# Mutations at the interface between a nanobody and LptC

## The target and its site

The target is LptC from Bacteroidota, the periplasmic protein of the transporter that exports lipopolysaccharide to the outer membrane. The binder is a nanobody, and both chains are numbered sequentially from their first residue.

Target sequence: MISRTIKLHKILAAMLLGCFFVLSCENDMAEVQNLSQKSIGAEEGKDIESYLSQEGKVKAKLTAPLMLRYQRDSPRVEFPKTLRVDFYNDSTKVESKLFAKYGRYMENENKVFLRDSVIVFNMTGDTLLSNELYWDQLKAKFYTDKNVIIRKPDQKVYGTGLEADQDFKNITIRKVHDSYLDIPDSSFIGE

Starting nanobody: QVQLQESGGGLVQAGGSLRLSCAASGGTSDLSIMAWFRQAPGKAREFAAGIYLRVGITDYEDSVKGRFTISRDNAKNTMYLQMNSLKPEDTAVYYCAAIENFGSYWDTHPEDYAYWGKGTQVTVSS

Computed backbone of the complex, before any changes:
Amino acid sequence: MISRTIKLHKILAAMLLGCFFVLSCENDMAEVQNLSQKSIGAEEGKDIESYLSQEGKVKAKLTAPLMLRYQRDSPRVEFPKTLRVDFYNDSTKVESKLFAKYGRYMENENKVFLRDSVIVFNMTGDTLLSNELYWDQLKAKFYTDKNVIIRKPDQKVYGTGLEADQDFKNITIRKVHDSYLDIPDSSFIGE
Amino acid sequence: QVQLQESGGGLVQAGGSLRLSCAASGGTSDLSIMAWFRQAPGKAREFAAGIYLRVGITDYEDSVKGRFTISRDNAKNTMYLQMNSLKPEDTAVYYCAAIENFGSYWDTHPEDYAYWGKGTQVTVSS
Repeated sequence: MISRTIKLHKILAAMLLGCFFVLSCENDMAEVQNLSQKSIGAEEGKDIESYLSQEGKVKAKLTAPLMLRYQRDSPRVEFPKTLRVDFYNDSTKVESKLFAKYGRYMENENKVFLRDSVIVFNMTGDTLLSNELYWDQLKAKFYTDKNVIIRKPDQKVYGTGLEADQDFKNITIRKVHDSYLDIPDSSFIGE
Repeated sequence: QVQLQESGGGLVQAGGSLRLSCAASGGTSDLSIMAWFRQAPGKAREFAAGIYLRVGITDYEDSVKGRFTISRDNAKNTMYLQMNSLKPEDTAVYYCAAIENFGSYWDTHPEDYAYWGKGTQVTVSS
């Protein structure tokens, strides 16, 4: 029911502002009495911009077209329609950027789970690719147990399992795989 | 679903240029990578160039770096391959390909790509 009416609110915001809440064919009293996860689950934020600061300095800026904050049943924040993060150095300049199709922040863990085509890159073009990544905000680290690709100007490394600093200065790969196209193992010292 | 259509192939003299186009249609909003693969006569289909759509990062096979440039026009849902300084070794069928999520094998491996065009012939004569 609600999923089918979602297409209606895509039509024209001005004309449809009020008619979504009550009526459509199944909007008798049911929408008020819908105690499912939808009615109690999430506060929405649209086109959000959020900052992480530590010790009086901005360390990251997160932007996303949609944020859902769940207050009950595992309190969390989700970004189901992509998210982007800018990471700042101590001079408050962007040193790296992150993109993912989905992110989840569990409020009591200070960690962001990221999935579906995760890309992190710095301003010199060093790039980390994975389908899943954890961002530990307190330690300023990325880690995953999944496959990763690390791209640098003159090498490309395929691996499984990674821990990396946010600034890409220290990167550890647990298992390095054969680089089929580009890089022999002689130029990389990962694990 | 997602459909890809190449154009712009043809016959060109060595040293010349061509621009390939790949028009994408259907449910394209979830695509993460678009790429060009090429298949020379008697050879396997091989990665030539790719673009990570959401961030604009590009990747090139070594033999085409500096000569080929991949780009995308998001308003037209069209990817381009500008091919300059063409060599006879560039003679191949060029295929447009796309993928929604990163594959299990590697982003330059053809088995990771879910959507394919029919190809366009590029022939570079001496």

Every structure and every outcome below is a model's computed opinion of the interface; none is a laboratory measurement.

The site lies mainly on β-strands. Phe99, Ile119, Phe121, Leu129 and Ile149 give it a greasy surface, while Arg84, Lys101, Arg151 and Lys156 make it positively charged. In the starting design, CDR1 hydrogen-bonds to target Lys101 and Ser117. CDR2 lays Tyr52, Val55 and Ile57 over the hydrophobic strands, and CDR3 adds Phe102 and Trp106. Binder Asp59 and Asp107 supply negative charge. Each mutant is compared with the running best, which at first is this starting design.

## Asp59Leu

The predicted effect of Asp59Leu is strongly negative, and the running best stays unchanged. In CDR2, Asp59 lies against target Arg151 and forms salt bridges with Arg151 and Lys156. Leucine cannot form them, and the model finds no reliable placement for the mutant. The lost negative charge probably matters in this sequence background.

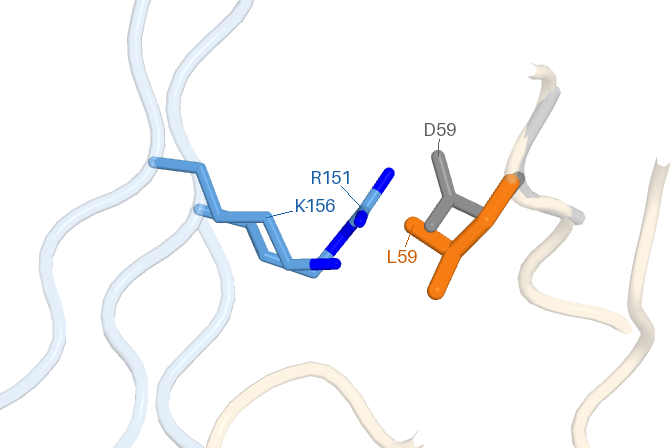
Asp59Leu, with the old side chain in gray, the new one in orange and target residues Arg151 and Lys156 in blue, the mutant being laid onto the earlier pose. In every panel, a dashed line is a polar contact in that particular model; only those that persist from model to model count as bonds in the text.

## Phe102Gln

For Phe102Gln, too, the predicted effect is strongly negative, and the mutation is dropped. Phe102, in CDR3, sits against target Ser117, Ile119 and Leu129. Glutamine replaces its aromatic ring with a polar chain, and the predicted placement becomes unreliable. A likely reason is that a polar group suits the greasy Ile119 and Leu129 poorly.

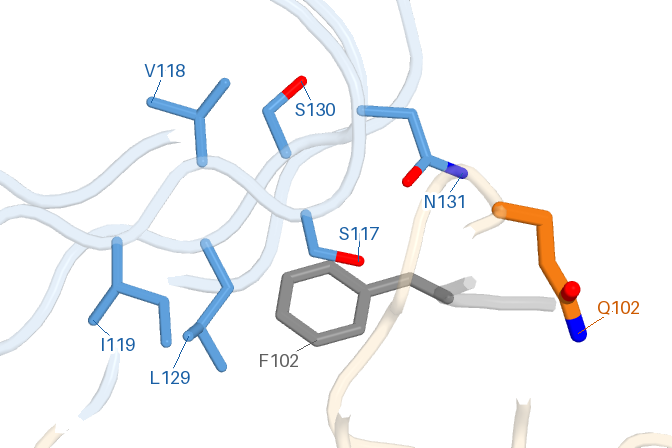
Phe102Gln, laid onto the earlier pose, near target residues Ser117, Ile119, Leu129 and Asn131.

## Glu100Lys with Trp106Leu

This double mutant combines Glu100Lys and Trp106Leu, both in CDR3. Its predicted effect is strongly negative, so neither mutation is kept. The backbone of Glu100 hydrogen-bonds to target Lys101, while Trp106 covers Ile149, Tyr158 and His177. The new interface is not resolved with any certainty. Placing a lysine close to target Lys101 may cause charge repulsion, but the pair cannot show how much each mutation contributes.

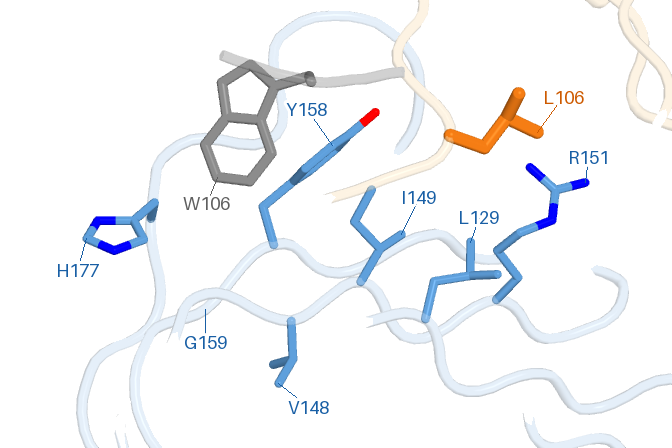
Trp106Leu, laid onto the earlier pose, near target residues Leu129, Ile149, Tyr158 and His177.

## Thr108Phe

Thr108Phe is rejected, with a strongly negative predicted effect. Thr108 is a marginal CDR3 residue that only grazes target Lys156 and Tyr158. Phenylalanine is much larger, and the model no longer places the binder dependably. The added bulk may not fit at this edge of the interface.

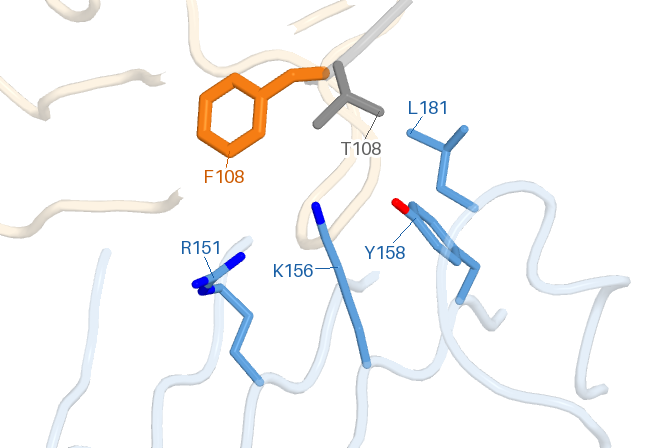
Thr108Phe, laid onto the earlier pose, near target residues Arg151, Lys156, Tyr158 and Leu181.

## Ile33Gln

The predicted effect of Ile33Gln is negative, though less severely so, and the running best stands. Neither the original CDR1 isoleucine nor the glutamine makes a lasting contact with the target, so the contacts do not explain the result. The cause may lie inside the binder, where a polar side chain could support the loop less well.

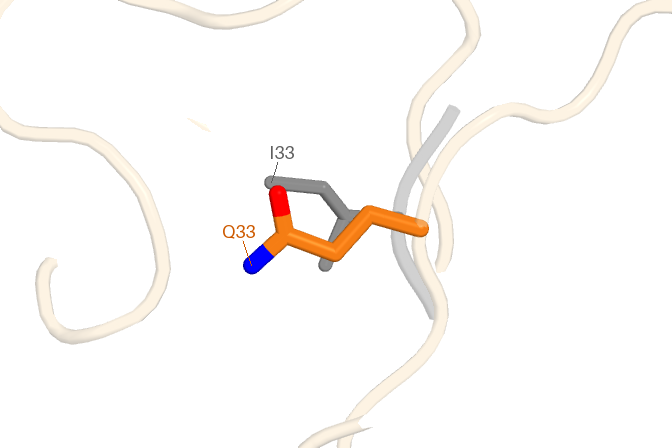
Ile33Gln in CDR1, with no target residue close enough to be drawn.

## Glu100Asp with Phe102Tyr

Glu100Asp and Phe102Tyr are tested together, and the predicted effect is strongly negative. Neither is carried forward. Both changes look conservative: Asp100 keeps the negative charge and Tyr102 keeps an aromatic ring. Even so, the model cannot settle the mutant against the target. The added hydroxyl may be unwelcome beside Ile119 and Leu129, but the shortened acid could equally be responsible.

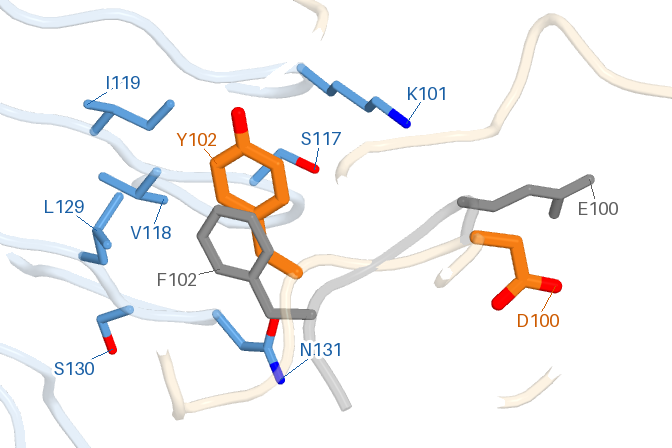
Phe102Tyr and Glu100Asp near target residues Lys101, Ser117, Ile119, Leu129 and Asn131.

## Arg54Asn with Asp59Leu

Asp59Leu returns here, now accompanied by Arg54Asn. The predicted effect is positive, and the double mutant becomes the running best. Asn54 preserves what Arg54 did in CDR2: a backbone hydrogen bond to target Arg84 and contact with Phe99. Leu59 still rests on Arg151 but loses both salt bridges, while binder Asp107 gains one with Arg151. That new bridge may partly replace the lost charge pairing. Asp59Leu fails alone, so its success depends on the changed background; Arg54Asn is not tested alone.

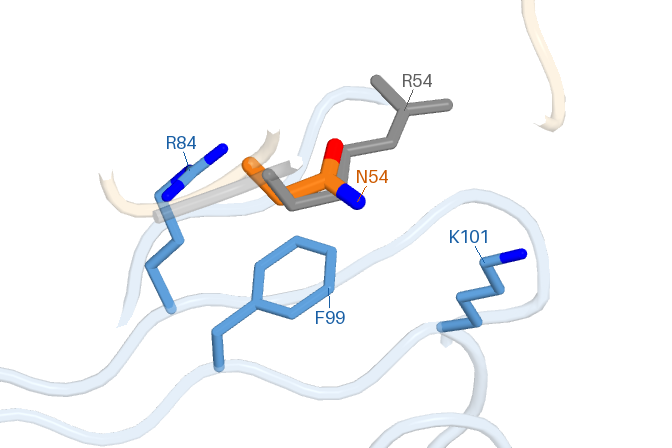
Arg54Asn near target residues Arg84, Phe99 and Lys101.

## Ser104Pro

With Ser104Pro the predicted effect is again positive, and the mutation joins the running best. Ser104 makes no lasting contact in CDR3, and Pro104 itself only brushes target Tyr180. The larger changes are in its neighbours: Tyr105 reaches Tyr180, and Trp106 now also covers Asn147 and Val148. Asp107 loses its salt bridge with Lys156 but keeps the one with Arg151. The broader aromatic contact probably outweighs that loss.

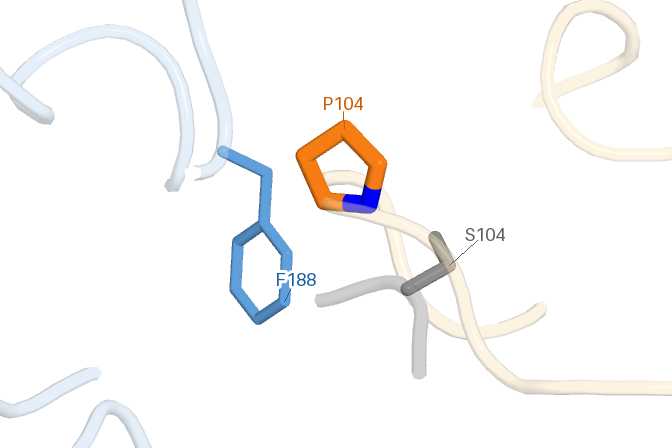
Ser104Pro, with target residue Phe188 drawn nearby.

## Asp107Pro

Asp107Pro has a strongly negative predicted effect and is discarded. In the running best, Asp107 forms a salt bridge with target Arg151. Proline has no charge to offer, and the mutant has no trustworthy placement. Losing the negative charge opposite Arg151 is the simplest inference.

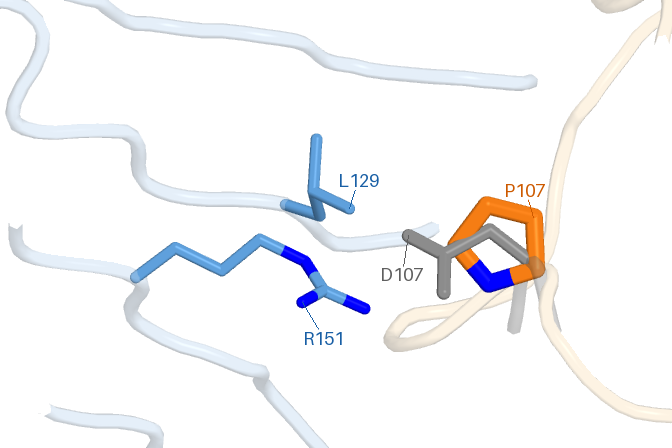
Asp107Pro, laid onto the earlier pose, near target residues Leu129 and Arg151.

## Trp106Ile

Changing the CDR3 tryptophan in Trp106Ile gives a strongly negative predicted effect, and the running best is retained. Trp106 spans target Leu129, Ser130, Asn147, Val148, Ile149 and Tyr158. Isoleucine is hydrophobic but smaller and not aromatic, and the predicted interface loses its definition. It probably cannot cover so wide a surface.

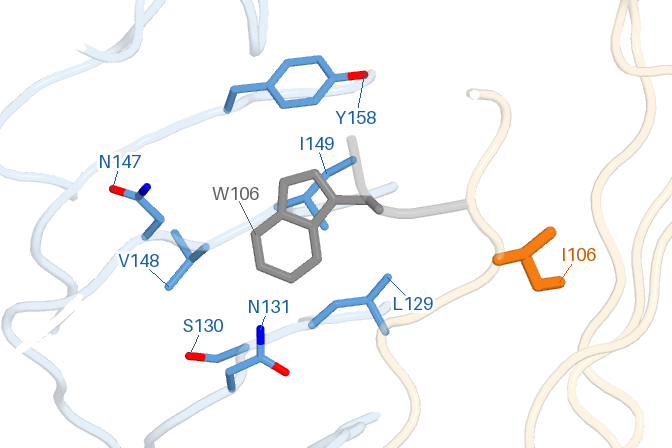
Trp106Ile, laid onto the earlier pose, near target residues Leu129, Asn147, Val148, Ile149 and Tyr158.

## Trp106Phe

At the same position, the predicted effect of Trp106Phe is positive, and Phe106 is carried forward. It touches all the target residues that Trp106 touched, from Leu129 to Tyr158. Binder Asn101 also gains a hydrogen bond to target Ser117. The smaller ring seems to keep the aromatic coverage while fitting at least as well.

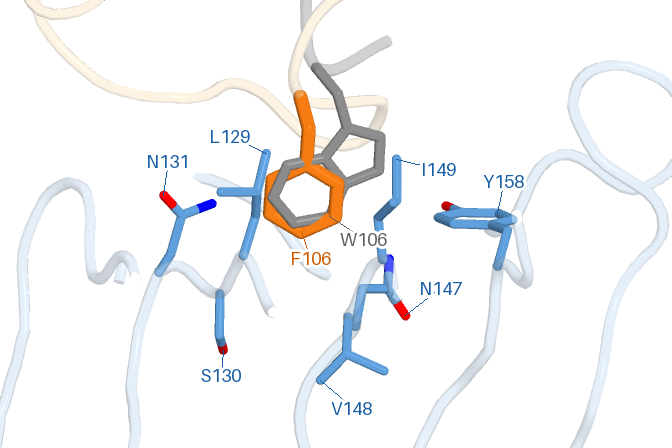
Trp106Phe near target residues Leu129, Asn147, Val148, Ile149 and Tyr158.

## Gly103Thr

The predicted effect of Gly103Thr is strongly negative, and glycine stays. Gly103 lies lightly against target Asn131 in CDR3; Thr103 makes no lasting contact, and the whole binder moves. Asn101 loses its hydrogen bond to Ser117, the backbone of Phe102 loses its bond to Asn131, and Phe106 leaves Leu129. There may simply be no room for a side chain here.

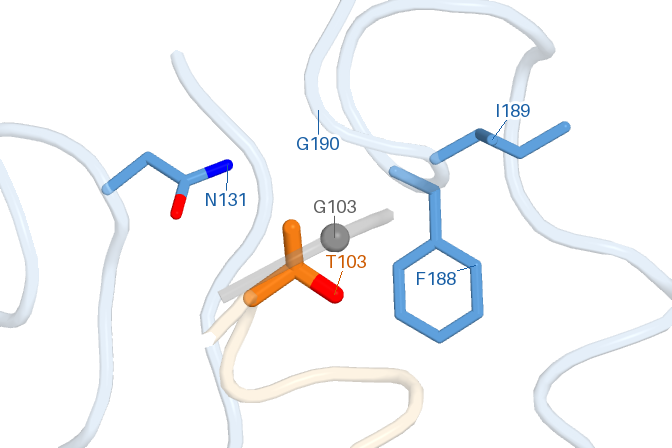
Gly103Thr near target residues Asn131, Phe188, Ile189 and Gly190.

## Val55Trp

Val55Trp is not adopted, since its predicted effect is strongly negative. Val55 sits in CDR2 against target Phe99, Ile119 and Phe121. Tryptophan is also hydrophobic, yet the model gives no dependable arrangement for it. Size is the likely problem: valine already fills this spot.

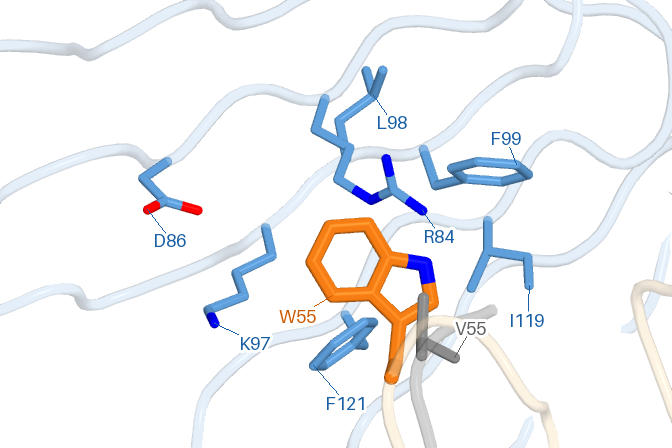
Val55Trp near target residues Arg84, Phe99, Ile119 and Phe121.

## Asn54Tyr with Val55Phe

Two neighbouring CDR2 mutations, Asn54Tyr and Val55Phe, are made together. The predicted effect is strongly negative, and both are abandoned. Asn54 contacts Phe99 and hydrogen-bonds through its backbone to Arg84, while Val55 covers Phe99, Ile119 and Phe121. With two larger aromatic residues, the binding arrangement becomes uncertain. Crowding is plausible, but the pair does not show which residue causes it.

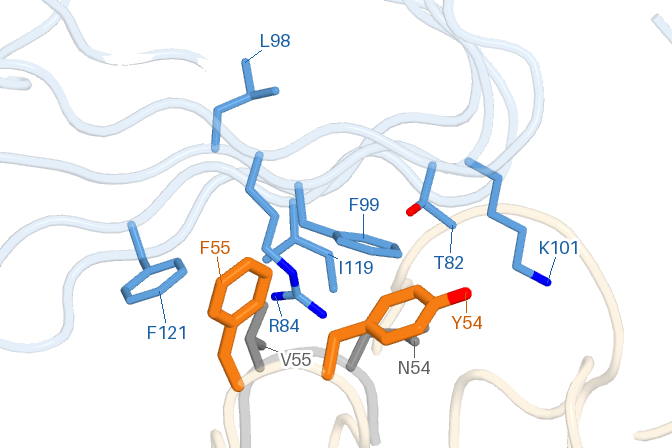
Val55Phe and Asn54Tyr, laid onto the earlier pose, near target residues Arg84, Phe99, Ile119 and Phe121.

## Asp107Gln

Asp107Gln also has a strongly negative predicted effect, and Asp107 remains. Glutamine is polar but uncharged, so the salt bridge with target Arg151 is reduced to a slight touch. The backbone of Phe102 gains a hydrogen bond to Ser117, which evidently does not compensate in the prediction. The missing negative charge is again the likely reason.

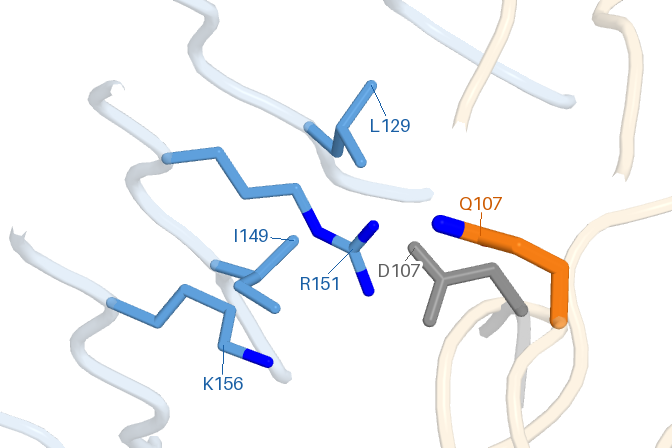
Asp107Gln near target residues Leu129, Ile149, Arg151 and Lys156.

## Asn101Lys with Phe106Thr

Asn101Lys and Phe106Thr are combined in CDR3, with a strongly negative predicted effect; neither is kept. Asn101 had hydrogen-bonded to target Lys101 and Ser117, and Phe106 had covered the strands from Leu129 to Tyr158. Both replacements lose these contacts, the binder changes position, and the backbone bond from Glu100 to Lys101 disappears. The new lysine may repel target Lys101, though the small, polar threonine could do as much harm.

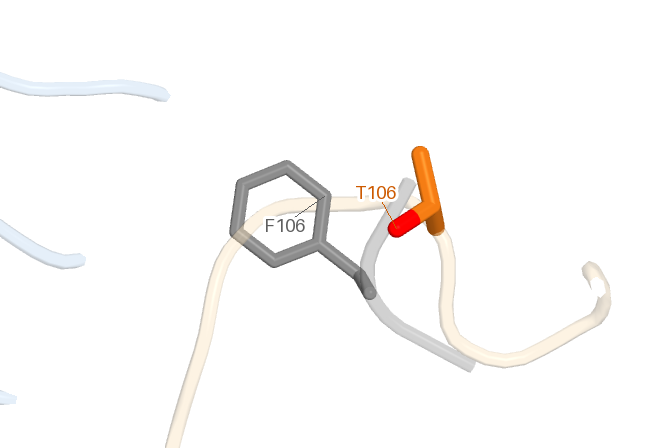
Phe106Thr, with the old binder laid onto the new pose and no target residue close enough to be drawn.

## Asn101Ser

Asn101Ser alone has a strongly negative predicted effect, so Asn101 stays in the running best. Serine loses the hydrogen bond to target Lys101 and only skims Ser117. The binder also moves, and Phe106 loses Tyr158. Serine is polar but shorter, and probably cannot reach both partners.

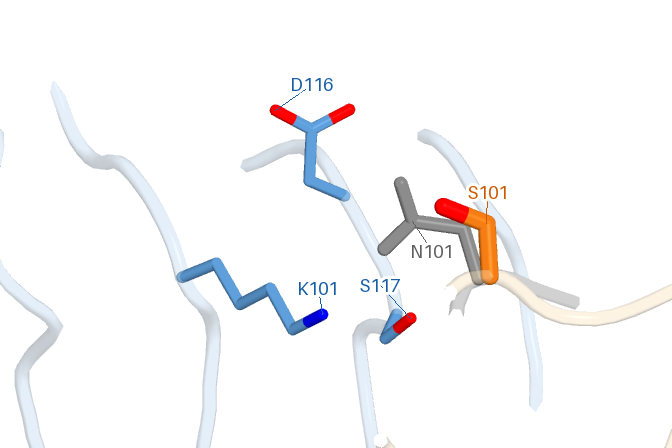
Asn101Ser near target residues Lys101, Asp116 and Ser117.

## The final design

The overall best is the Trp106Phe mutant, which carries Arg54Asn, Asp59Leu, Ser104Pro and Trp106Phe. Relative to the starting design, the predicted effect is strongly positive, and the model is confident of the interface.

Final nanobody: QVQLQESGGGLVQAGGSLRLSCAASGGTSDLSIMAWFRQAPGKAREFAAGIYLNVGITLYEDSVKGRFTISRDNAKNTMYLQMNSLKPEDTAVYYCAAIENFGPYFDTHPEDYAYWGKGTQVTVSS

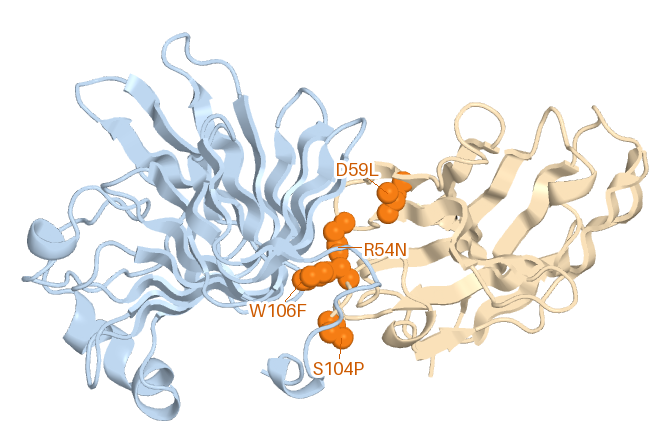
The whole final complex, with the target in pale blue, the binder in pale orange and the side chains that differ from the start as orange spheres.

## What this target wants from a binder

The predictions favor a binder that covers the greasy strands and meets the basic residues with well-placed polar and acidic groups. In CDR3, position 106 favors an aromatic side chain, with phenylalanine preferred to tryptophan. Isoleucine fails there alone; leucine and threonine fail only in company, so they are weaker evidence. Phe102 should stay: glutamine fails alone, while the verdict on tyrosine is clouded by its partner.

Position 107 favors aspartate, whose negative charge faces target Arg151, since neither proline nor glutamine replaces it. Asn101 serves Lys101 and Ser117 better than serine does, and lysine there is suspect. Gly103 and Thr108 are best left small, while proline is favored at 104.

In CDR2, Val55 suits its hydrophobic spot, and tryptophan is to be avoided; phenylalanine is doubtful, having been tried only beside Tyr54. Leu59 is favored together with Asn54, but not in the original background. In CDR1, Ile33 is worth keeping even though it does not touch the target. More broadly, the predictions warn against extra bulk where the fit is already close, and against giving up the charge at position 107.